The target is a PepSY domain-containing protein from Chloroflexota.

Target sequence: MSDEIKTAEKATVIAHSFIKKYRSFARPVKAIREDDAWLVDIDVGPLAAKIAKVKIDAKTGDILEYTIPA

Starting nanobody, numbered sequentially: EVQLVESGGGVVQPGGSLRLSCAASGSSISSYYLYWYRQAAGIERELIATIDYDGDTNYVDSVKGRFTISRDNSENTMYLQMNSLRAEDTGLYYCAATGIRGGYAVDYWGQGTLVTVSS

Computed backbone of the complex, before any changes:
Amino acid sequence: MSDEIKTAEKATVIAHSFIKKYRSFARPVKAIREDDAWLVDIDVGPLAAKIAKVKIDAKTGDILEYTIPA
Amino acid sequence: EVQLVESGGGVVQPGGSLRLSCAASGSSISSYYLYWYRQAAGIERELIATIDYDGDTNYVDSVKGRFTISRDNSENTMYLQMNSLRAEDTGLYYCAATGIRGGYAVDYWGQGTLVTVSS
Repeated sequence: MSDEIKTAEKATVIAHSFIKKYRSFARPVKAIREDDAWLVDIDVGPLAAKIAKVKIDAKTGDILEYTIPA
Repeated sequence: EVQLVESGGGVVQPGGSLRLSCAASGSSISSYYLYWYRQAAGIERELIATIDYDGDTNYVDSVKGRFTISRDNSENTMYLQMNSLRAEDTGLYYCAATGIRGGYAVDYWGQGTLVTVSS
């Protein structure tokens, strides 16, 4: 419980930290709580918007699934 | 909720240095993902540097080793130190911030400060 991800801001930080391992540009777009997960969209542009999607376990902060556009 | 004002632009010779400031008001910059962009005439606005929530920085290749983004949360100000300036660095420099509001990103932009590198 003490490690639960309770805010969109925290979920965004986790998703951003994960995505920046793969992309130098990683602008947050959206972070929405659905059930026990956070669904976070990250723009990995920078020339044109390209949206990476990251699903985070709200209780553990683990990355459950993700997509990063080409 | 945040207003951004750039300053520090000017005319400088090739090889010279400038330090740009981005003063924020209305909100603490610690809550925002922060950027510098630039725009040369006839070219689309280009991201050049970012500084994230934890202070980790990233740069595009064209400025690596020459430019340094930083921030001072106590002064609510972000900076761009530009060294070894070249003619190709000429342009309008913008600071920008992204915050999450109601689960969605909101972007805030400064007005821009002009940097001219000329011999």

All structures and outcomes described here are computed, and none is measured by experiment.

## Candidate 1

Tyr33Thr replaces a binder CDR1 ring lying against target His16, Ala26, Arg27 and Pro28, while Asp52Leu alters a CDR2 contact with His16. When these edits enter the starting design, which serves as the first template, predicted binding declines. No reliable complex emerges, possibly because threonine cannot cover the surface that tyrosine spans.

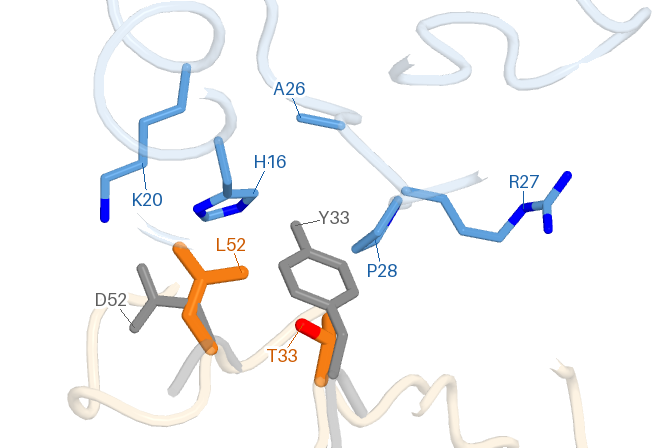
Tyr33Thr and Asp52Leu overlaid on the template pose, with old side chains gray, new ones orange and target residues, including His16 and Pro28, blue. The close-ups each come from a single predicted structure, whose polar contacts are dashed; a bond that most other predictions lack is treated as absent in the text.

## Candidate 2

Tyr33Asp changes the same ring, and Tyr104Arg replaces a CDR3 residue resting on target Lys30 and Ile32. Here the edits lower predicted binding. The binder's placement is uncertain, but both exchange an aromatic surface for a charge that may be costly to bury.

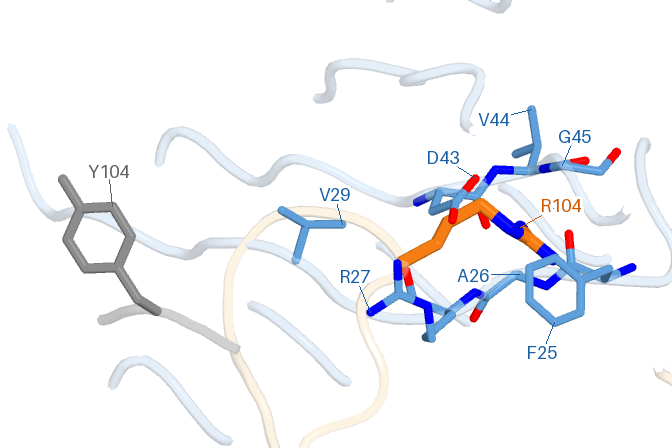
Tyr104Arg overlaid on the template pose, near target Phe25, Arg27 and Val29.

## Candidate 3

Asp52Phe alters the contact with target His16, and Thr98Val the CDR3 contact with target Arg27 and Pro28. The pair is predicted to strengthen the interaction greatly, and this candidate becomes the template.

Phe52 meets both His16 and Lys20 of the target helix, while Val98 retains only Arg27. The binder shifts, so that its Tyr35 hydrogen-bonds to the target Ala26 backbone and its Tyr37 to target Arg27. Binder Tyr33 trades target Ala26 and Arg27 for Thr12, and Tyr35 leaves target Phe25. A phenyl ring plausibly suits the histidine ring and lysine's hydrocarbon stem, although either edit could drive the rearrangement.

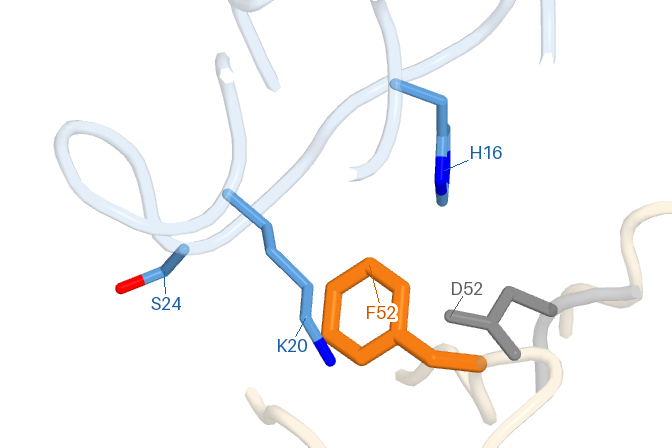
Asp52Phe beside target His16, Lys20 and Ser24.

## Candidate 4

Asn58His changes a CDR2 residue hydrogen-bonded to the target Ser24 backbone, and Gly103Leu a CDR3 residue whose backbone pairs with target Ala31. When both are introduced, modelled binding falls sharply. These bonds persist, and binder Ala105 gains target Pro28, but binder Tyr104 loses target Ile32. The added bulk may disturb neighbouring packing.

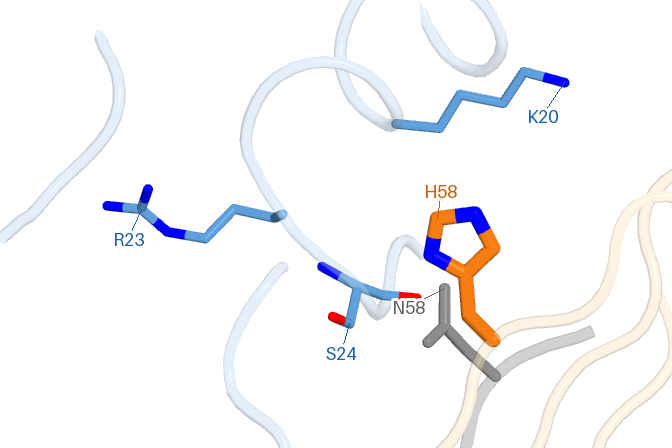
Asn58His near target Lys20, Arg23 and Ser24.

## Candidate 5

Tyr35Glu removes a side chain that bonds to target Ala26 and lies along Arg27. Ile100Tyr enlarges one seated among target Ala8, Glu9, Thr12 and Pro28. Here the edits greatly reduce predicted binding, leaving no dependable pose. Lost ring packing or crowding against the helix could be responsible.

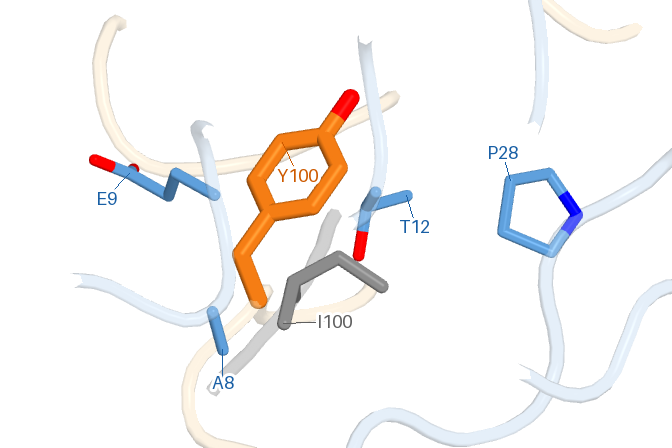
Ile100Tyr among target Ala8, Glu9, Thr12 and Pro28.

## Candidate 6

Asp56Leu replaces a salt-bridge partner of target Lys20, and Tyr59Leu a residue that only grazes target Phe25. The pair leaves the computed interaction about the same, and the template stands. Leu56 makes no lasting contact, while Leu59 still brushes Phe25. The bridge seems dispensable, perhaps because binder Asp54 also pairs with that lysine.

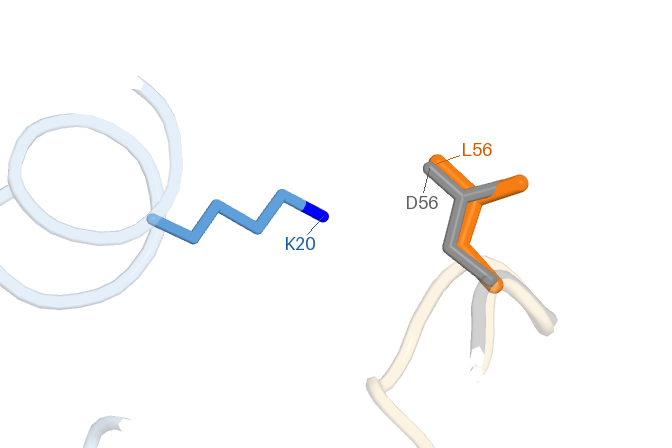
Asp56Leu with target Lys20.

## Candidate 7

Val98Ile enlarges the residue against target Arg27, and Ala105Met one that touches target Val29 and pairs with its backbone. With these edits in the template, expected binding drops steeply. The complex cannot be placed reliably, which may reflect limited room between CDR3 and the target strand.

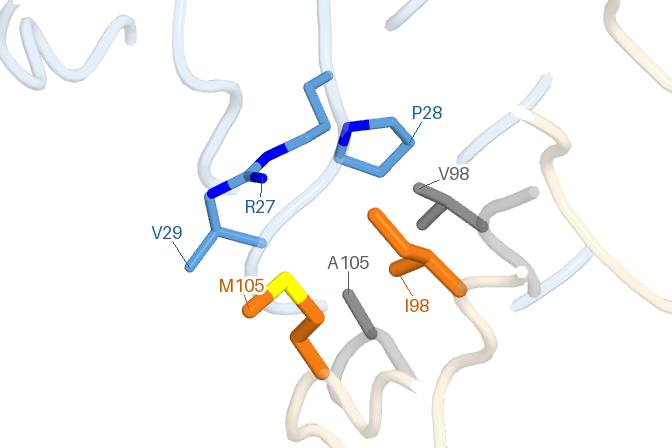
Val98Ile and Ala105Met along target Arg27, Pro28 and Val29.

## Candidate 8

Tyr33Ile replaces the ring now touching target Thr12, His16 and Pro28, and Thr50Leu alters a CDR2 contact with target Phe25. Here predicted binding is lower. Leu50 keeps Phe25 and binder Val98 gains Pro28, but binder Ile33 and Ile100 both lose Thr12, and Phe52 loses target Lys20. The tyrosine may help seat the surrounding loops on the helix.

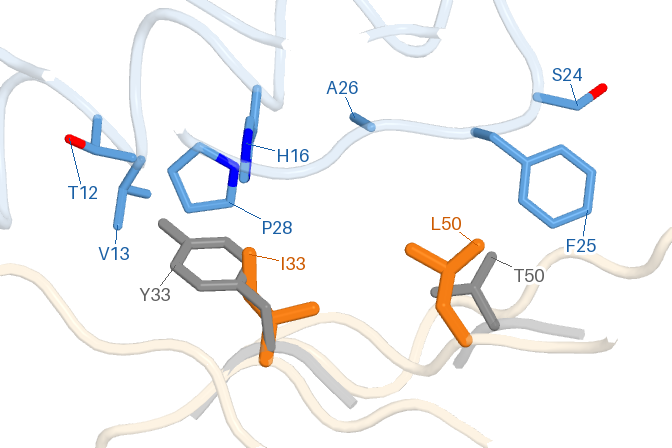
Tyr33Ile and Thr50Leu with target Thr12, His16, Phe25 and Pro28.

## Candidate 9

Tyr35Trp removes the hydroxyl from the residue bonded to target Ala26, and Asp107Ser removes a CDR3 charge paired with target Arg27. The predicted effect is a much weaker interaction. No trustworthy pose results, but both original residues contact Arg27, suggesting that its surroundings are sensitive to shape and charge.

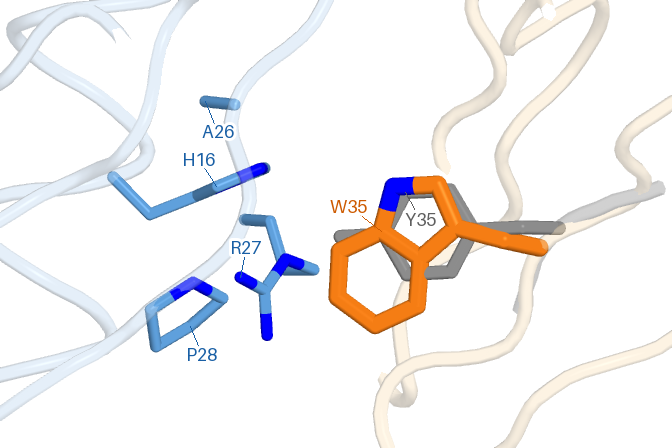
Tyr35Trp near target Ala26, Arg27 and Pro28.

## Candidate 10

Tyr53Phe modifies a CDR2 ring resting on target Val13, and Asn58Ile replaces the hydrogen-bond partner of target Ser24. When the two are introduced, computed binding declines severely. Phe53 keeps its contact, whereas Ile58 touches Ser24 without bonding, and binder Thr50 loses target Phe25. Leaving a backbone polar group unpaired probably contributes.

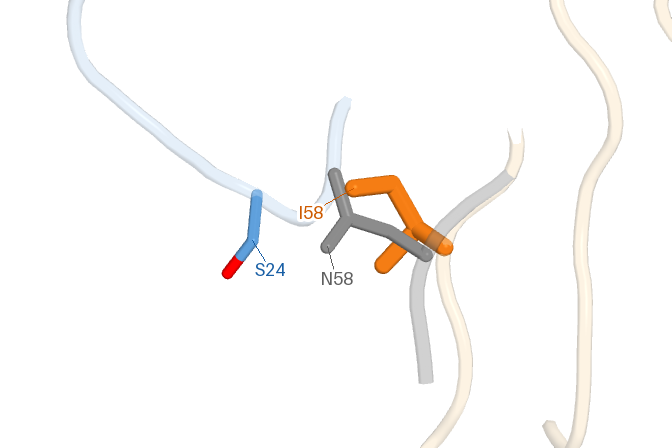
Asn58Ile beside target Ser24.

## Candidate 11

Tyr104Leu replaces the ring over target Lys30 and Ile32, and Ala105Val adds branching beside target Val29. Here the edits cut predicted binding heavily, and the binding geometry is unresolved. Valine may crowd the backbone pairing, while leucine offers less flat surface than tyrosine.

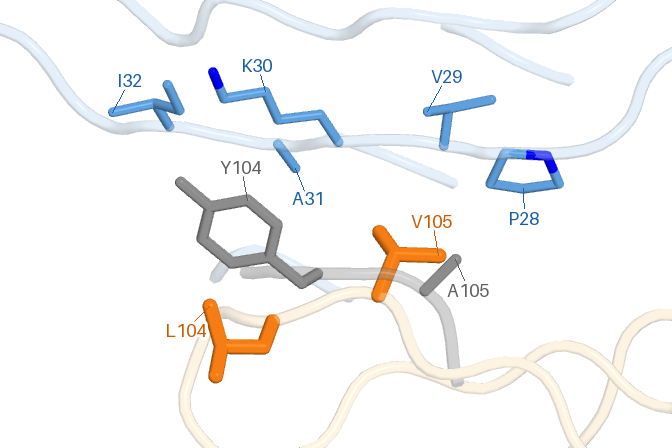
Tyr104Leu and Ala105Val along target Pro28 to Ile32.

## Candidate 12

Phe52Asp removes the ring on target His16 and Lys20, and Asn58Asp places an acid beside target Ser24. Together they are expected to weaken the interaction greatly. Asp52 keeps only His16, and Asp58 forms a salt bridge with Lys20 but loses the Ser24 hydrogen bond. Binder Asp54 and Asp56 give up Lys20, and Tyr37 its bond to target Arg27. The clustered acids may repel each other and compete for the lysine.

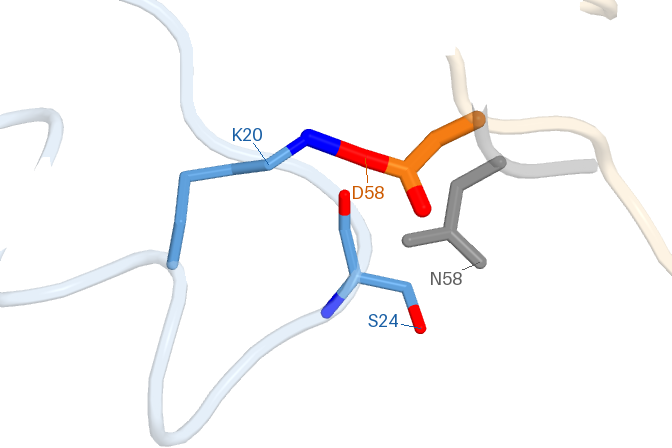
Asn58Asp with target Lys20 and Ser24.

## Candidate 13

Asn58Leu replaces the amide bonded to target Ser24, and Tyr104Leu the ring on target Lys30 and Ile32. When both enter the template, modelled binding falls a long way. Without a settled pose the cause is unclear, though leucine can supply neither a side-chain hydrogen bond nor an aromatic face.

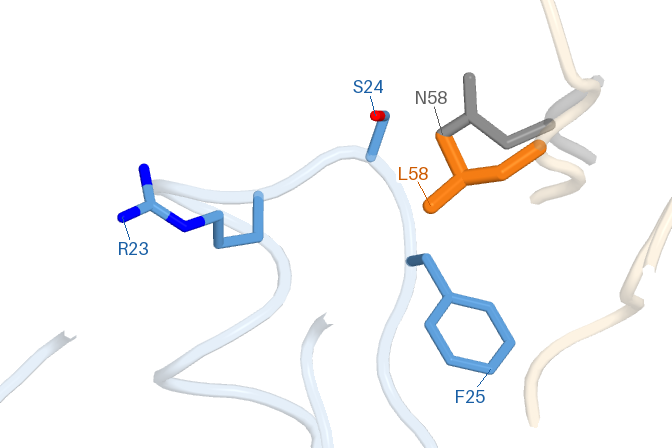
Asn58Leu near target Arg23, Ser24 and Phe25.

## Candidate 14

Phe52Tyr adds a hydroxyl to the ring on target His16 and Lys20, and Gly103Phe adds a side chain opposite target Ala31. Here the edits lower predicted binding. The old contacts remain, Tyr52 bonds to the target Ser24 backbone, Phe103 reaches target Ile32 and Trp38, and binder Ala105 gains target Pro28. These gains do not explain the decline; the loop may need glycine's conformational freedom.

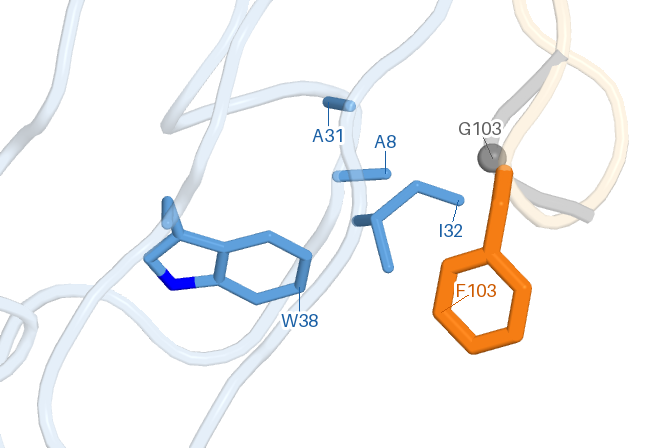
Gly103Phe near target Ala31, Ile32 and Trp38.

## Candidate 15

Phe52Ser shrinks the residue on target His16 and Lys20, while Ala105Tyr enlarges the one against target Val29. The computed consequence is a far weaker interaction, with no well-defined complex. Serine probably leaves the helix poorly covered, and tyrosine may not fit beside the strand.

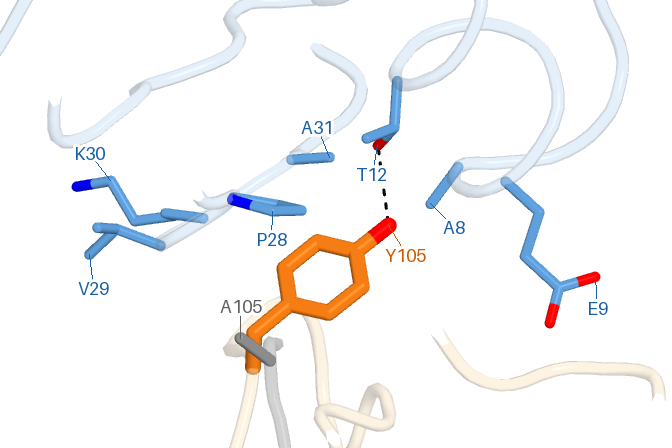
Ala105Tyr near target Thr12, Pro28 and Val29.

## Candidate 16

Ser28Thr alters a CDR1 residue with no stable target contact, and Phe52Asp again removes the ring on target His16 and Lys20. When these are introduced, predicted binding declines sharply. Asp52 touches His16 and forms a salt bridge with Lys20, which binder Asp54 loses. Since Thr28 also makes no stable contact, position 52 is the likely cause, implying that aromatic packing is worth more here than charge pairing.

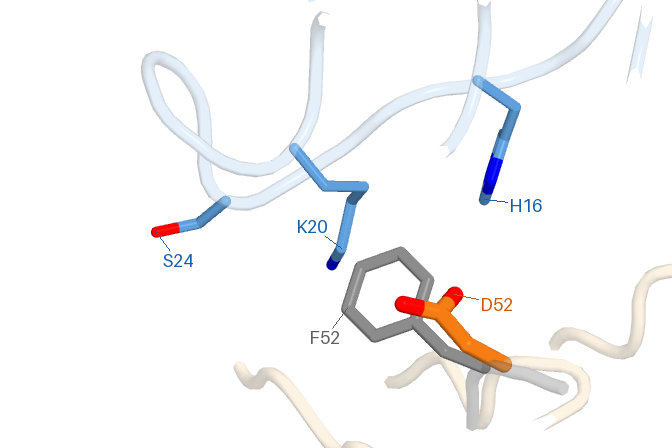
Phe52Asp beside target His16, Lys20 and Ser24.

## Candidate 17

Asn58Asp changes the partner of target Ser24, and Tyr59Arg the residue skimming target Phe25. Here expected binding is greatly reduced, and the binder finds no convincing orientation. Aspartate lacks asparagine's hydrogen-bond donor, which may matter, although arginine could also contribute.

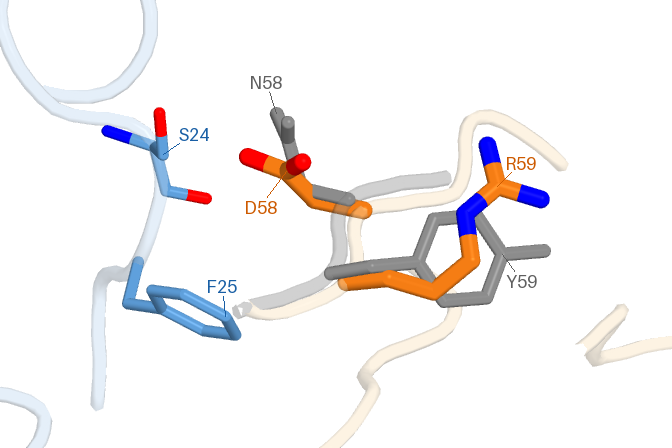
Asn58Asp and Tyr59Arg overlaid on the template pose, near target Ser24 and Phe25.

## Candidate 18

Tyr53His replaces the ring on target Val13, and Asn58Ser shortens the residue bonded to target Ser24. The pair is predicted to strengthen the interaction greatly, and both edits pass into the template. Ser58 preserves the backbone hydrogen bond and packing, while His53 only brushes Val13. The contacts do not account for the gain, though serine may make the same bond with less strain.

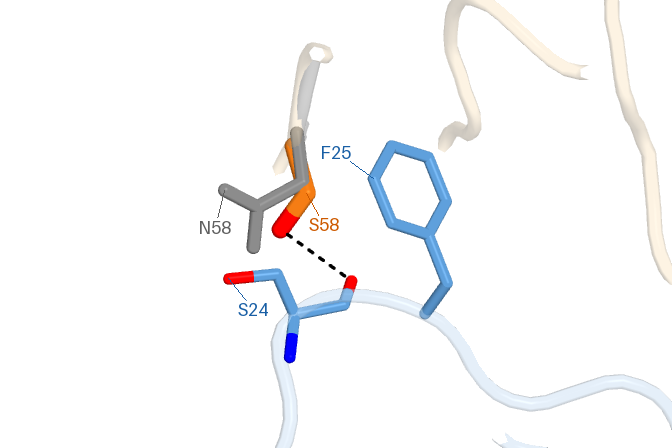
Asn58Ser beside target Ser24 and Phe25.

## Candidate 19

Phe52Asp and His53Tyr restore the starting residues, replacing the ring on target His16 and Lys20 and the light contact with target Val13. When they enter the template, modelled binding drops steeply. Tyr53 settles back on Val13, but Asp52 scarcely reaches His16 or Lys20, and binder Asp54 loses its salt bridge. This again points to the phenyl ring, although the edits are not separated.

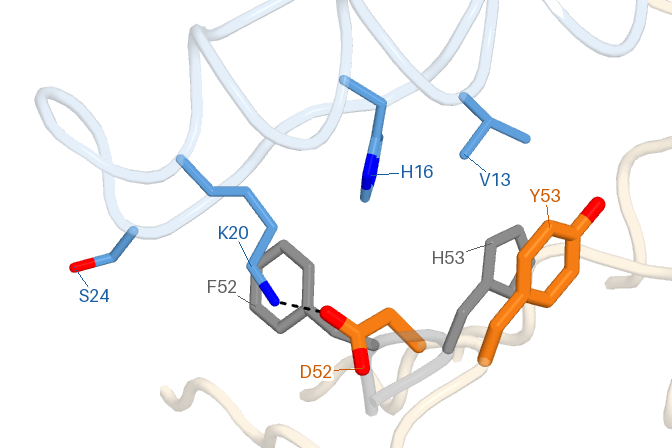
Phe52Asp and His53Tyr with target Val13, His16 and Lys20.

## The resulting design

Candidate 18 is the best overall. It carries Asp52Phe, Tyr53His, Asn58Ser and Thr98Val, and is predicted to bind far better than the starting nanobody, through a confidently modelled interface.

Final sequence: EVQLVESGGGVVQPGGSLRLSCAASGSSISSYYLYWYRQAAGIERELIATIFHDGDTSYVDSVKGRFTISRDNSENTMYLQMNSLRAEDTGLYYCAAVGIRGGYAVDYWGQGTLVTVSS

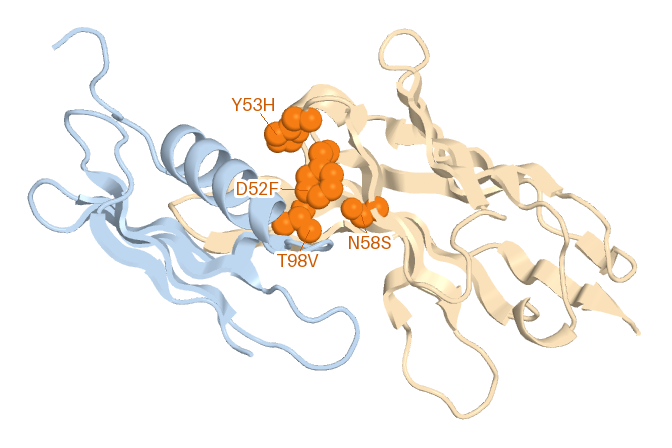
The final complex, with the target pale blue, the binder pale orange and side chains that differ from the start as orange spheres.

Against the target helix, the predictions favor aromatic and nonpolar cover: binder Phe52 on His16 and Lys20, Tyr33 on Thr12 and His16, and Ile100 on Ala8 and Thr12. Binder Asp54 and Asp56 complement Lys20, although Asp56 appears replaceable. At the target loop, they favor a small, neutral hydrogen-bonding residue at binder position 58 facing Ser24, with binder Leu47, Thr50 and Val60 around Phe25.

Along the target strand, the favored design surrounds Arg27 with binder Tyr35, Tyr37, Val98 and Asp107. Binder Gly103 and Ala105 pair with the backbone of target Ala31 and Val29, while Tyr104 covers target Lys30 and Ile32.

The predictions disfavor added bulk at binder positions 103 and 105, aspartate at 52 or 58, nonpolar residues at 58, and replacement of the tyrosines at 33, 35 and 104. Because every candidate carries paired edits, these preferences for single positions remain inferences.